# Antibody substitutions at a proline-centred site on a DUF4351 protein

A proline in a helix, next to a phenylalanine, marked the site studied on the DUF4351 domain-containing protein of Fimbriiglobus ruber. Three loops of the starting antibody Fv converged on its ring.

Target sequence, possibly one domain of the protein: MEMTESQVVNEWISRGEARGRLVGRRQSLLRLLTKRFSGAVPDEVVRFINEQESPEVLDHWFDAAVEVYTFPQFLAVLKM

Starting Fv: VH: EVQLVQSGAEVKKPGESLKISCKGSGYTFASYMMHWVRQAPGQRLEWMGSINEVPSFTAYNQKFKDRFVFSLDTSVSTAYLQISSLKAEDTAVYYCARDDENGMDYWGQGTTVTVSS VL: DIQMTQSPSSVSASVGDRVTITCSASQGVGRGVNWYQQKPGKAPKLLIYHATSLQSGVPSRFSGSGSGTDFTLTISSLQPEDFATYYCQYNGYFPFTFGGGTKLEIK

Predicted starting complex, target first:
């Protein structure tokens, strides 16, 4: 049934768009951390951020990265 | 109550190695970053680096990234500082300090290291 | 790397005096500055965090002010037990650089 094949293709596109938005959030957060904190983010912190699958959590981490005074404060938010 | 207890004083010769321990109690050891801070006689405090369990990382002051190695053993709530190829300039008091996200809120008593010929 | 320049290097004062110690960062650090007290032969003790916040258990005669590049630790009425060396520290990001220290001597 051609509608079923079109449903499969649309699902692949939607998954690609959702994954792209996750990648974009991760990249924006890492760029912000590098700029705010004047240095390379530790590799394991990068991995920790890249393993996050929730756009809402990534948005929360981004807001924290804007608001905190220090990198240790940001690390405490990651543990929540 | 939170405590950090360090291993005892060391007297060493140049070229030797040592390992300082810092045992934490009264808190969830793995939840807090640990710092190492050095103070040579009559000198200021000097941040050597930090080690963190989750996310797992170590950050060294560039000055100390050659002969100094930090490690954790969370099963016994202990942080370690290993110094290899000791030099006379390594003579100092070495502190461990916990970071509660605000600052170094609890410190070990210090380990005095003397390196002399 | 952030450099923390602390002044004066030493100060002599009497019990009851108001004492002010300053610290300058080599570039803007927001509120990422802490203050520590160290008595001879002992580990440092955290006094002030995030430039202005008083650590639990620290007497209210201690206060911190500043943001950006210029920071001040004030002791409003000096007590005999305040004889110590005081350090500022940048703690925004690695490396967490300490100032040179201010030795406070009680007359």
């Amino acid at each position: 049934m051609e509608m079923t094949e079109s449903q499969v293709v649309n699902e692949w596109i939607s998954r690609g768009e959702a994954r792209g938005r996750l990648v974009g959030r991760r990249q924006s957060l890492l760029r912000l951390l590098t700029k705010r904190f004047s240095g390379a983010v530790p590799d394991e912190v990068v991995r920790f951020i890249n393993e996050q699958e929730s756009p809402e959590v990534l948005d929360h981490w981004f807001d924290a990265a804007v608001e905190v005074y220090t990198f240790p404060q940001f690390l405490a938010v990651l543990k929540m | 109550e939170v405590q950090l207890v360090q291993s005892g004083a060391e007297v060493k010769k140049p070229g030797e190695s040592l390992k300082i321990s810092c045992k934490g109690s009264g808190y969830t050891f793995a939840s807090y970053m640990m710092h190492w801070v050095r103070q040579a006689p009559g000198q200021r405090l000097e941040w050597m680096g930090s080690i963190n369990e989750v996310p797992s990382f170590t950050a060294y002051n560039q000055k100390f990234k050659d002969r100094f190695v930090f490690s954790l053993d969370t099963s016994v709530s202990t942080a370690y500082l290993q110094i290899s190829s000791l030099k006379a300039e390594d003579t100092a008091v070495y502190y461990c300090a916990r970071d509660d996200e605000n600052g170094m809120d609890y410190w070990g008593q210090g380990t005095t290291v003397t390196v002399s010929s | 790397d952030i450099q923390m320049t602390q002044s004066p290097s030493s100060v002599s004062a009497s019990v009851g005096d108001r004492v002010t110690i300053t610290c300058s960062a080599s570039q803007g650090v927001g509120r990422g500055v802490n203050w520590y007290q160290q008595k001879p032969g002992k580990a440092p003790k955290l006094l002030i965090y995030h430039a202005t916040s008083l650590q639990s258990g620290v007497p209210s005669r201690f206060s911190g002010s500043g943001s950006g590049t210029d920071f001040t630790l004030t002791i409003s009425s000096l007590q005999p037990e305040d004889f110590a060396t005081y350090y500022c520290q940048y703690n925004g990001y690695f490396p967490f650089t300490f100032g040179g220290g201010t030795k406070l001597e009680i007359k």

All structures and binding effects here were computed rather than measured, and are at best plausible estimates. Each round compared one substitution with the parent, the best design up to that point. Heavy- and light-chain residues carry the prefixes H: and L:, target residues carry none, and numbering is sequential along each chain.

## Round 1: L:G92M

L:Gly92 in CDR-L3 formed a backbone-to-backbone hydrogen bond with Phe71. With L:G92M, predicted binding deteriorated sharply relative to the parent. No reliable complex emerged, perhaps because a long side chain could not fit where the backbones met.

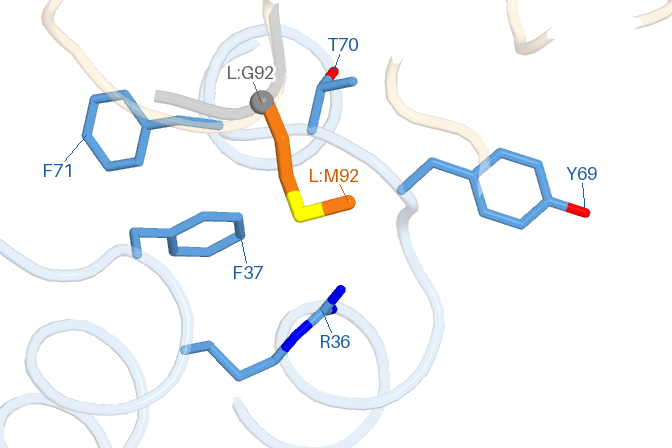
L:G92M overlaid on the parent's pose near Phe37, Tyr69 and Phe71, with the old side chain gray, the new one orange and target residues blue. These views use one predicted model apiece and draw its polar contacts as dashes; the text follows the consensus of the predictions, so the two can differ.

## Round 2: H:F57Y

H:Phe57 in CDR-H2 lay against Pro42, Val45 and Leu75. H:F57Y was predicted to strongly disfavor complex formation. The variant's placement was uncertain; the added hydroxyl may have been costly to bury among three nonpolar side chains.

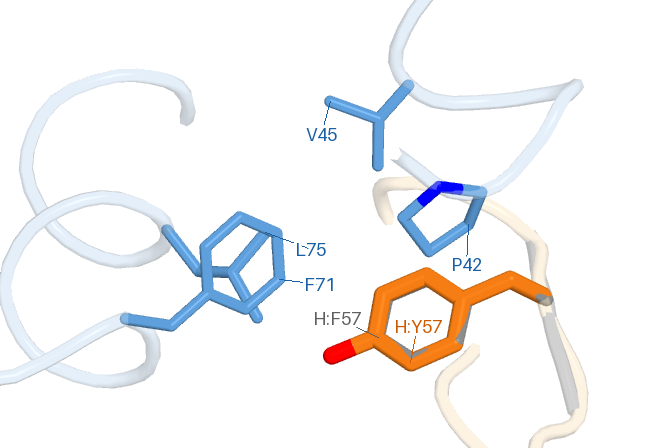
H:F57Y overlaid on the parent's pose beside Pro42, Val45, Phe71 and Leu75.

## Round 3: L:F96L

L:Phe96 in CDR-L3 rested on Pro72. L:F96L was likely a major setback. It yielded no dependable binding geometry. Aromatic faces pack well against proline rings, an interaction that branched leucine probably could not reproduce.

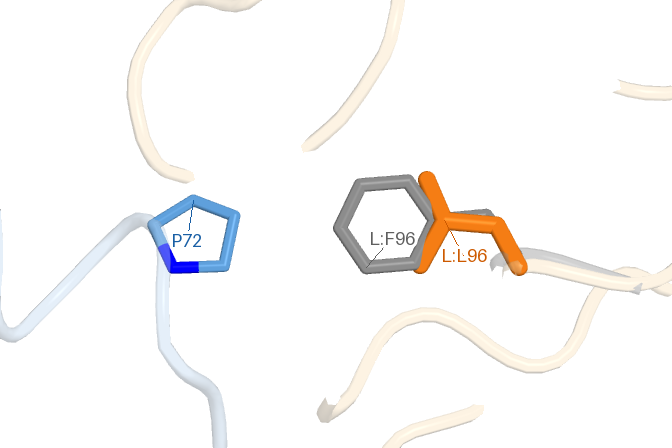
L:F96L overlaid on the parent's pose beside Pro72.

## Round 4: H:D99Y

H:Asp99 in CDR-H3 also contacted Pro72. The predicted affinity conferred by H:D99Y exceeded that of the parent, and the substitution was carried forward. Tyrosine kept the contact, while H:Glu101 shifted from Ala76 to Gln73. An aromatic ring presumably suited the nonpolar proline better than a carboxylate, which is costly to remove from water.

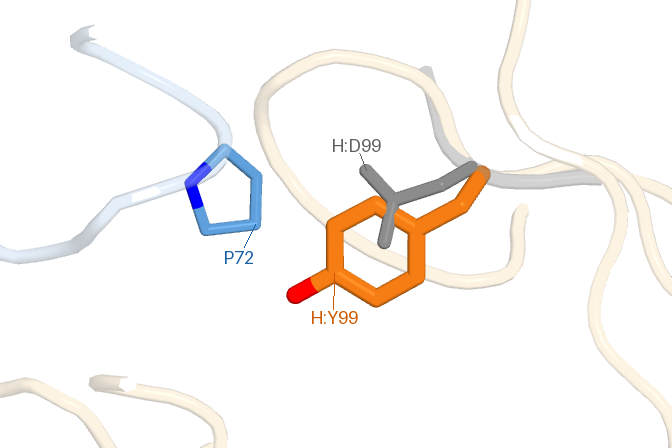
H:D99Y beside Pro72.

## Round 5: H:N52E

In the new parent, H:Asn52 of CDR-H2 was hydrogen-bonded to Lys79. With H:N52E, modelled binding deteriorated severely. The Fv could not be placed reliably. Although glutamate can pair with lysine, its extra length or charge may have been incompatible with this loop's arrangement.

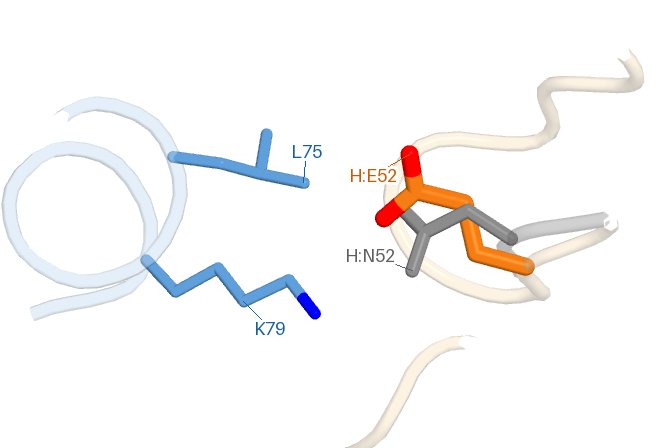
H:N52E overlaid on the parent's pose near Leu75 and Lys79.

## Round 6: L:F96W

L:F96W enlarged the aromatic side chain that met Pro72 from CDR-L3. It likely disfavored complex formation by a wide margin. No well-defined complex was obtained, suggesting that the indole was too bulky for the space phenylalanine occupied.

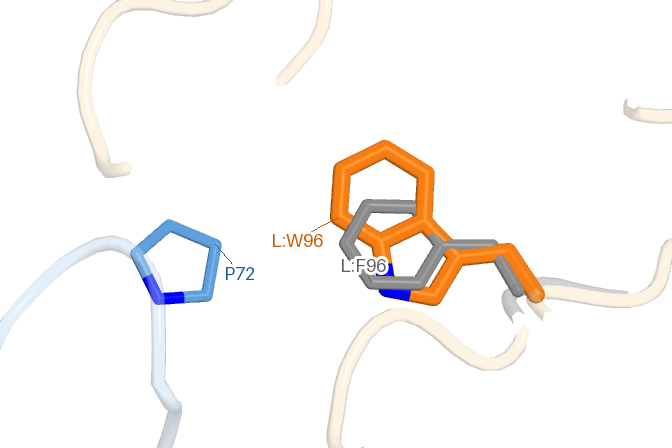
L:F96W overlaid on the parent's pose beside Pro72.

## Round 7: L:Y93L

L:Tyr93 in CDR-L3 contacted Phe37, Gly39 and Phe71 and hydrogen-bonded to the Ala40 backbone. L:Y93L was likely a severe setback. The binding mode became uncertain, possibly because leucine's side chain offered no hydrogen bond to the target backbone.

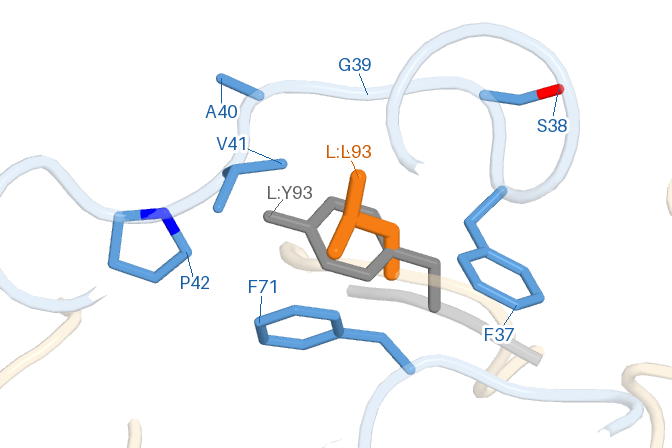
L:Y93L near Phe37, Gly39, Ala40 and Phe71.

## Round 8: L:G92A

L:G92A added a methyl group to the glycine whose backbone bonded to Phe71. The computed affinity roughly equalled that of the parent, which was retained. The hydrogen bond survived, so the position apparently had room for alanine, though not for methionine.

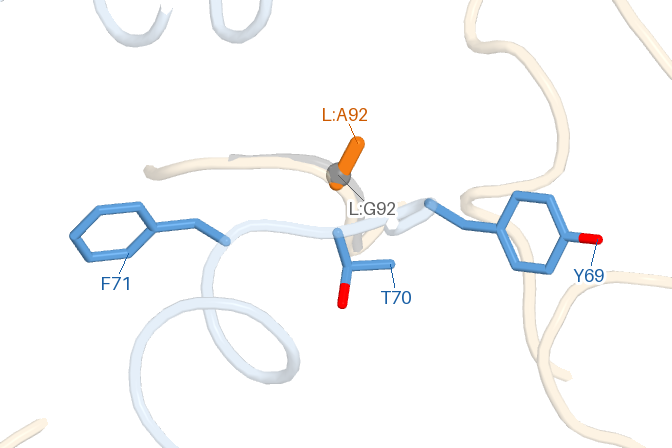
L:G92A near Tyr69, Thr70 and Phe71.

## Round 9: H:Y99L

H:Y99L replaced the recently introduced tyrosine lying against Pro72. Relative to the parent, predicted binding deteriorated greatly. No credible placement was found. Since tyrosine had outperformed both aspartate and leucine, its flat ring probably mattered more than hydrophobicity alone.

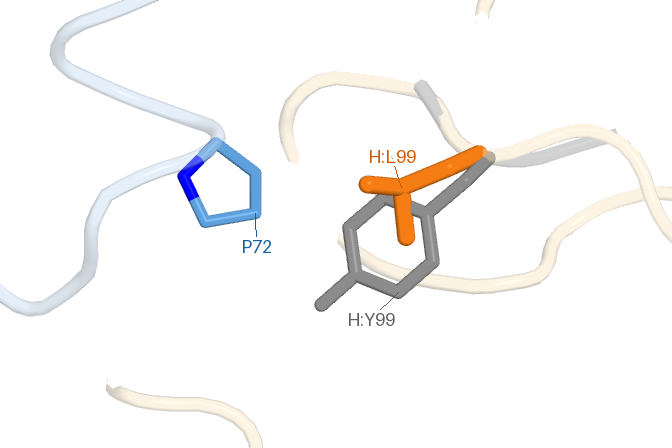
H:Y99L overlaid on the parent's pose beside Pro72.

## Round 10: L:F96V

L:F96V put a small branched residue in place of the light-chain ring on Pro72. It likely disfavored complex formation. Valine made no consistent target contact, and H:Met33 also lost touch with Pro72. Valine seemed too short to reach, although the contacts did not explain why it cost less than leucine.

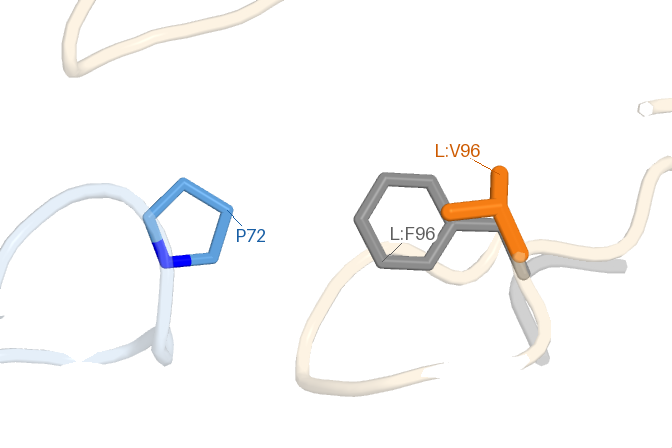
L:F96V beside Pro72.

## Round 11: L:N91R

L:Asn91 in CDR-L3 only grazed Thr70 and Pro72. L:N91R was likely a large setback. The complex was poorly defined, perhaps because a long, charged side chain crowded the packing around the proline.

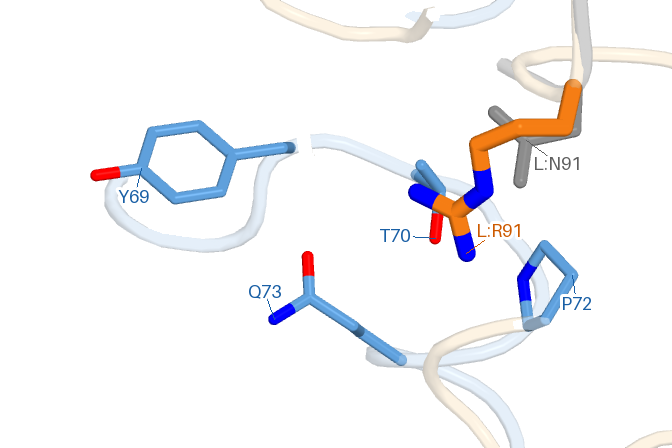
L:N91R overlaid on the parent's pose near Tyr69, Thr70, Pro72 and Gln73.

## Round 12: L:R31I

L:Arg31 in CDR-L1 lay against Tyr69 and formed a hydrogen bond with it. The expected affinity conferred by L:R31I trailed that of the parent. Isoleucine preserved the packing but not the bond, and L:His50 lost its own Tyr69 contact. Arginine's reach and polar tip probably both helped here.

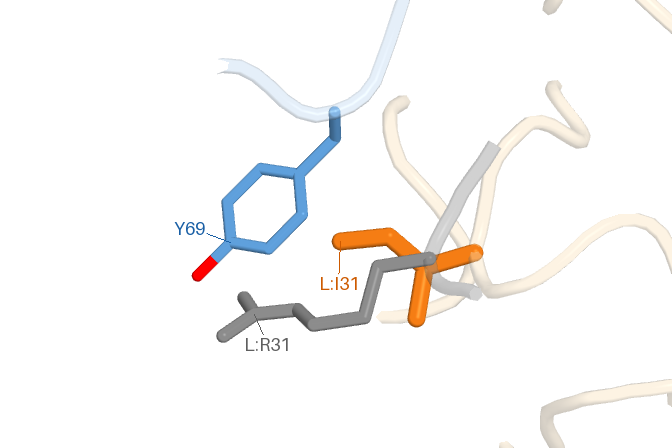
L:R31I beside Tyr69.

## Round 13: L:G32S

L:Gly32 in CDR-L1 made only marginal contact with Tyr69 and Thr70. With L:G32S, computed binding deteriorated steeply. No trustworthy arrangement emerged. The sparse contacts offered little explanation, but the loop may have needed glycine's small size or backbone freedom.

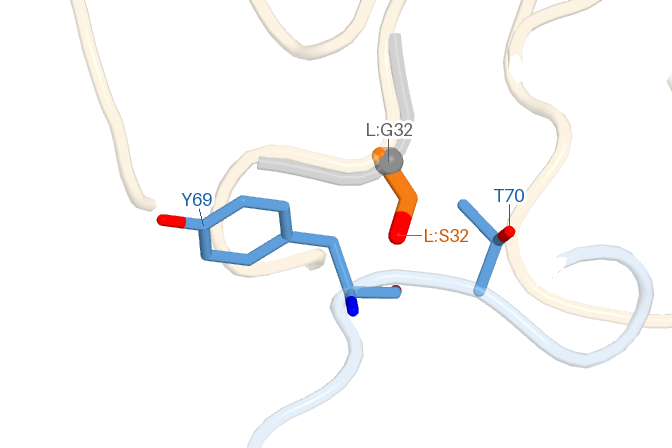
L:G32S overlaid on the parent's pose near Tyr69 and Thr70.

## Round 14: L:N91A

L:N91A shortened the asparagine that brushed Thr70 and Pro72. It likely favored complex formation, and it joined H:D99Y in the parent. Alanine touched the same residues just as lightly, so contacts did not explain the gain. Together with the arginine result, it suggested a confined position suited to a small, nonpolar residue.

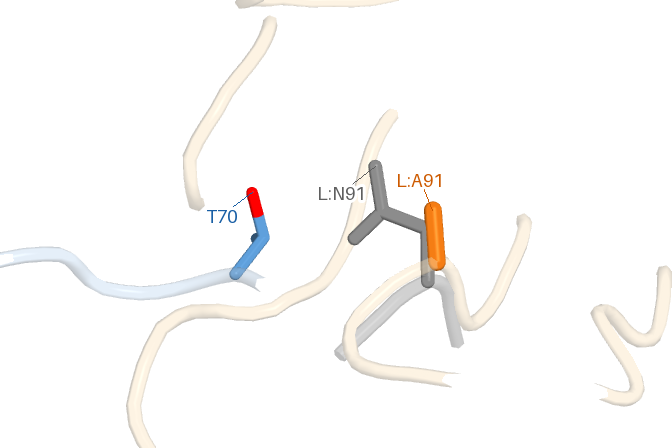
L:N91A beside Thr70.

## Round 15: H:E101K

H:Glu101 in CDR-H3 leaned on Gln73. The charge reversal H:E101K was likely an improvement and was carried forward. Lysine contacted both Gln73 and Ala76. No salt bridge appeared, so its longer aliphatic stem may have helped by covering more of the helix.

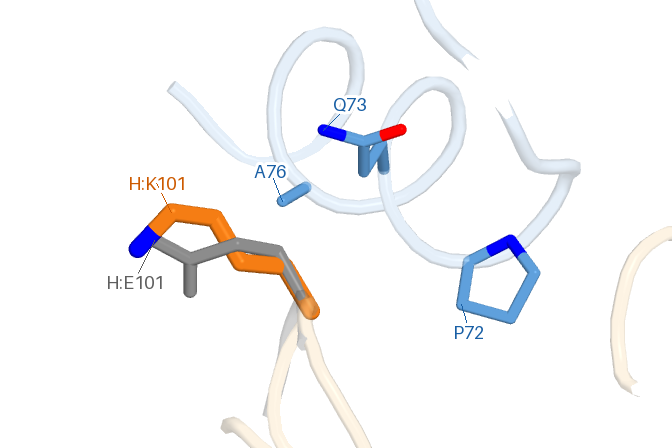
H:E101K near Pro72, Gln73 and Ala76.

## Round 16: H:P55I

H:Pro55 in CDR-H2 nestled among Glu44, Val45, Phe48, Leu75 and Leu78. The predicted affinity conferred by H:P55I fell far below that of the parent. Isoleucine retained only Phe48, which H:Val54 ceased to touch, while L:Tyr93 gained a contact with Pro42. Proline's compact, rigid ring had probably shaped the loop to fit between the helices.

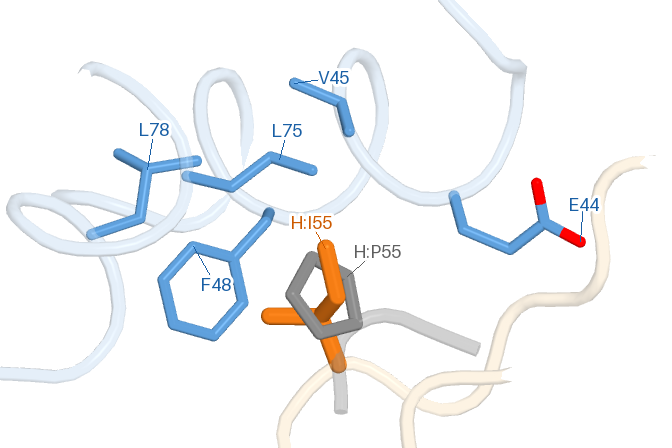
H:P55I near Glu44, Val45, Phe48, Leu75 and Leu78.

## Round 17: L:Y93N

L:Y93N replaced the tyrosine that touched Phe37, Gly39 and Phe71 and bonded to the Ala40 backbone. Predicted binding persisted essentially unchanged, and the parent was kept. Asparagine contacted Phe37 and Phe71 and hydrogen-bonded to the Phe37 backbone instead.

Elsewhere, H:Phe57 gained Glu44 and L:Phe94 gained Leu75, whereas H:Met33 lost Leu75 and H:Pro55 lost both Glu44 and Leu75. The contrast with similarly sized leucine suggested that bonding to the target backbone mattered more here than an aromatic ring.

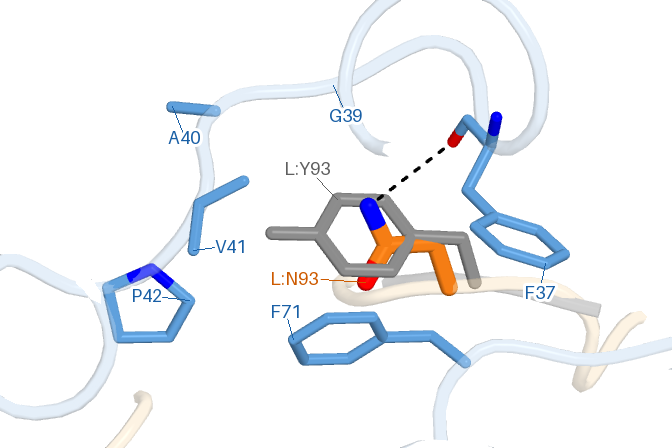
L:Y93N near Phe37, Gly39, Ala40 and Phe71.

## Final design: H:D99Y + H:E101K + L:N91A

The best design overall was the parent established in round 15. Its predicted binding was far better than that of the starting Fv, although confidence in the modelled interface was only moderate.

Final Fv: VH: EVQLVQSGAEVKKPGESLKISCKGSGYTFASYMMHWVRQAPGQRLEWMGSINEVPSFTAYNQKFKDRFVFSLDTSVSTAYLQISSLKAEDTAVYYCARYDKNGMDYWGQGTTVTVSS VL: DIQMTQSPSSVSASVGDRVTITCSASQGVGRGVNWYQQKPGKAPKLLIYHATSLQSGVPSRFSGSGSGTDFTLTISSLQPEDFATYYCQYAGYFPFTFGGGTKLEIK

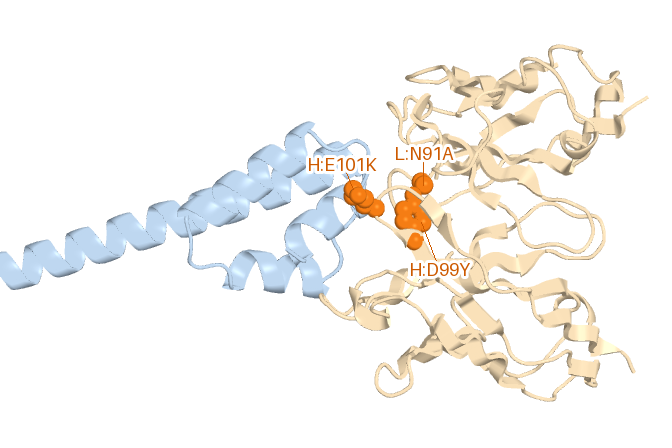
The whole final complex, with the target pale blue, the Fv pale orange and the side chains that differ from the start as orange spheres.

## What the predictions favored

The predictions favored aromatic rings around Pro72, specifically H:Tyr99 and L:Phe96, with H:Met33 alongside. Leucine served at neither aromatic position, and neither tryptophan nor valine could replace L:Phe96. The largely nonpolar surface around Val45 and Leu75 was best met by compact H:Pro55 and by H:Phe57 without an added hydroxyl.

Around this core, the preferred side chains supplied hydrogen bonds: H:Asn52 to Lys79, L:Arg31 to Tyr69, and L:Tyr93 or L:Asn93 to the backbone of Ala40 or Phe37, respectively. Beside Gln73 and Ala76, H:Lys101 was preferred to glutamate.

Where the light chain approached the stretch from Tyr69 to Pro72, the predictions favored very small residues: L:Gly32, L:Ala91, and L:Gly92 or L:Ala92, whose backbone bonded to Phe71. They argued against adding bulk there, even where existing contacts were faint, against replacing hydrogen-bonding side chains with aliphatic ones, and against exchanging H:Asn52 for glutamate despite the nearby lysine.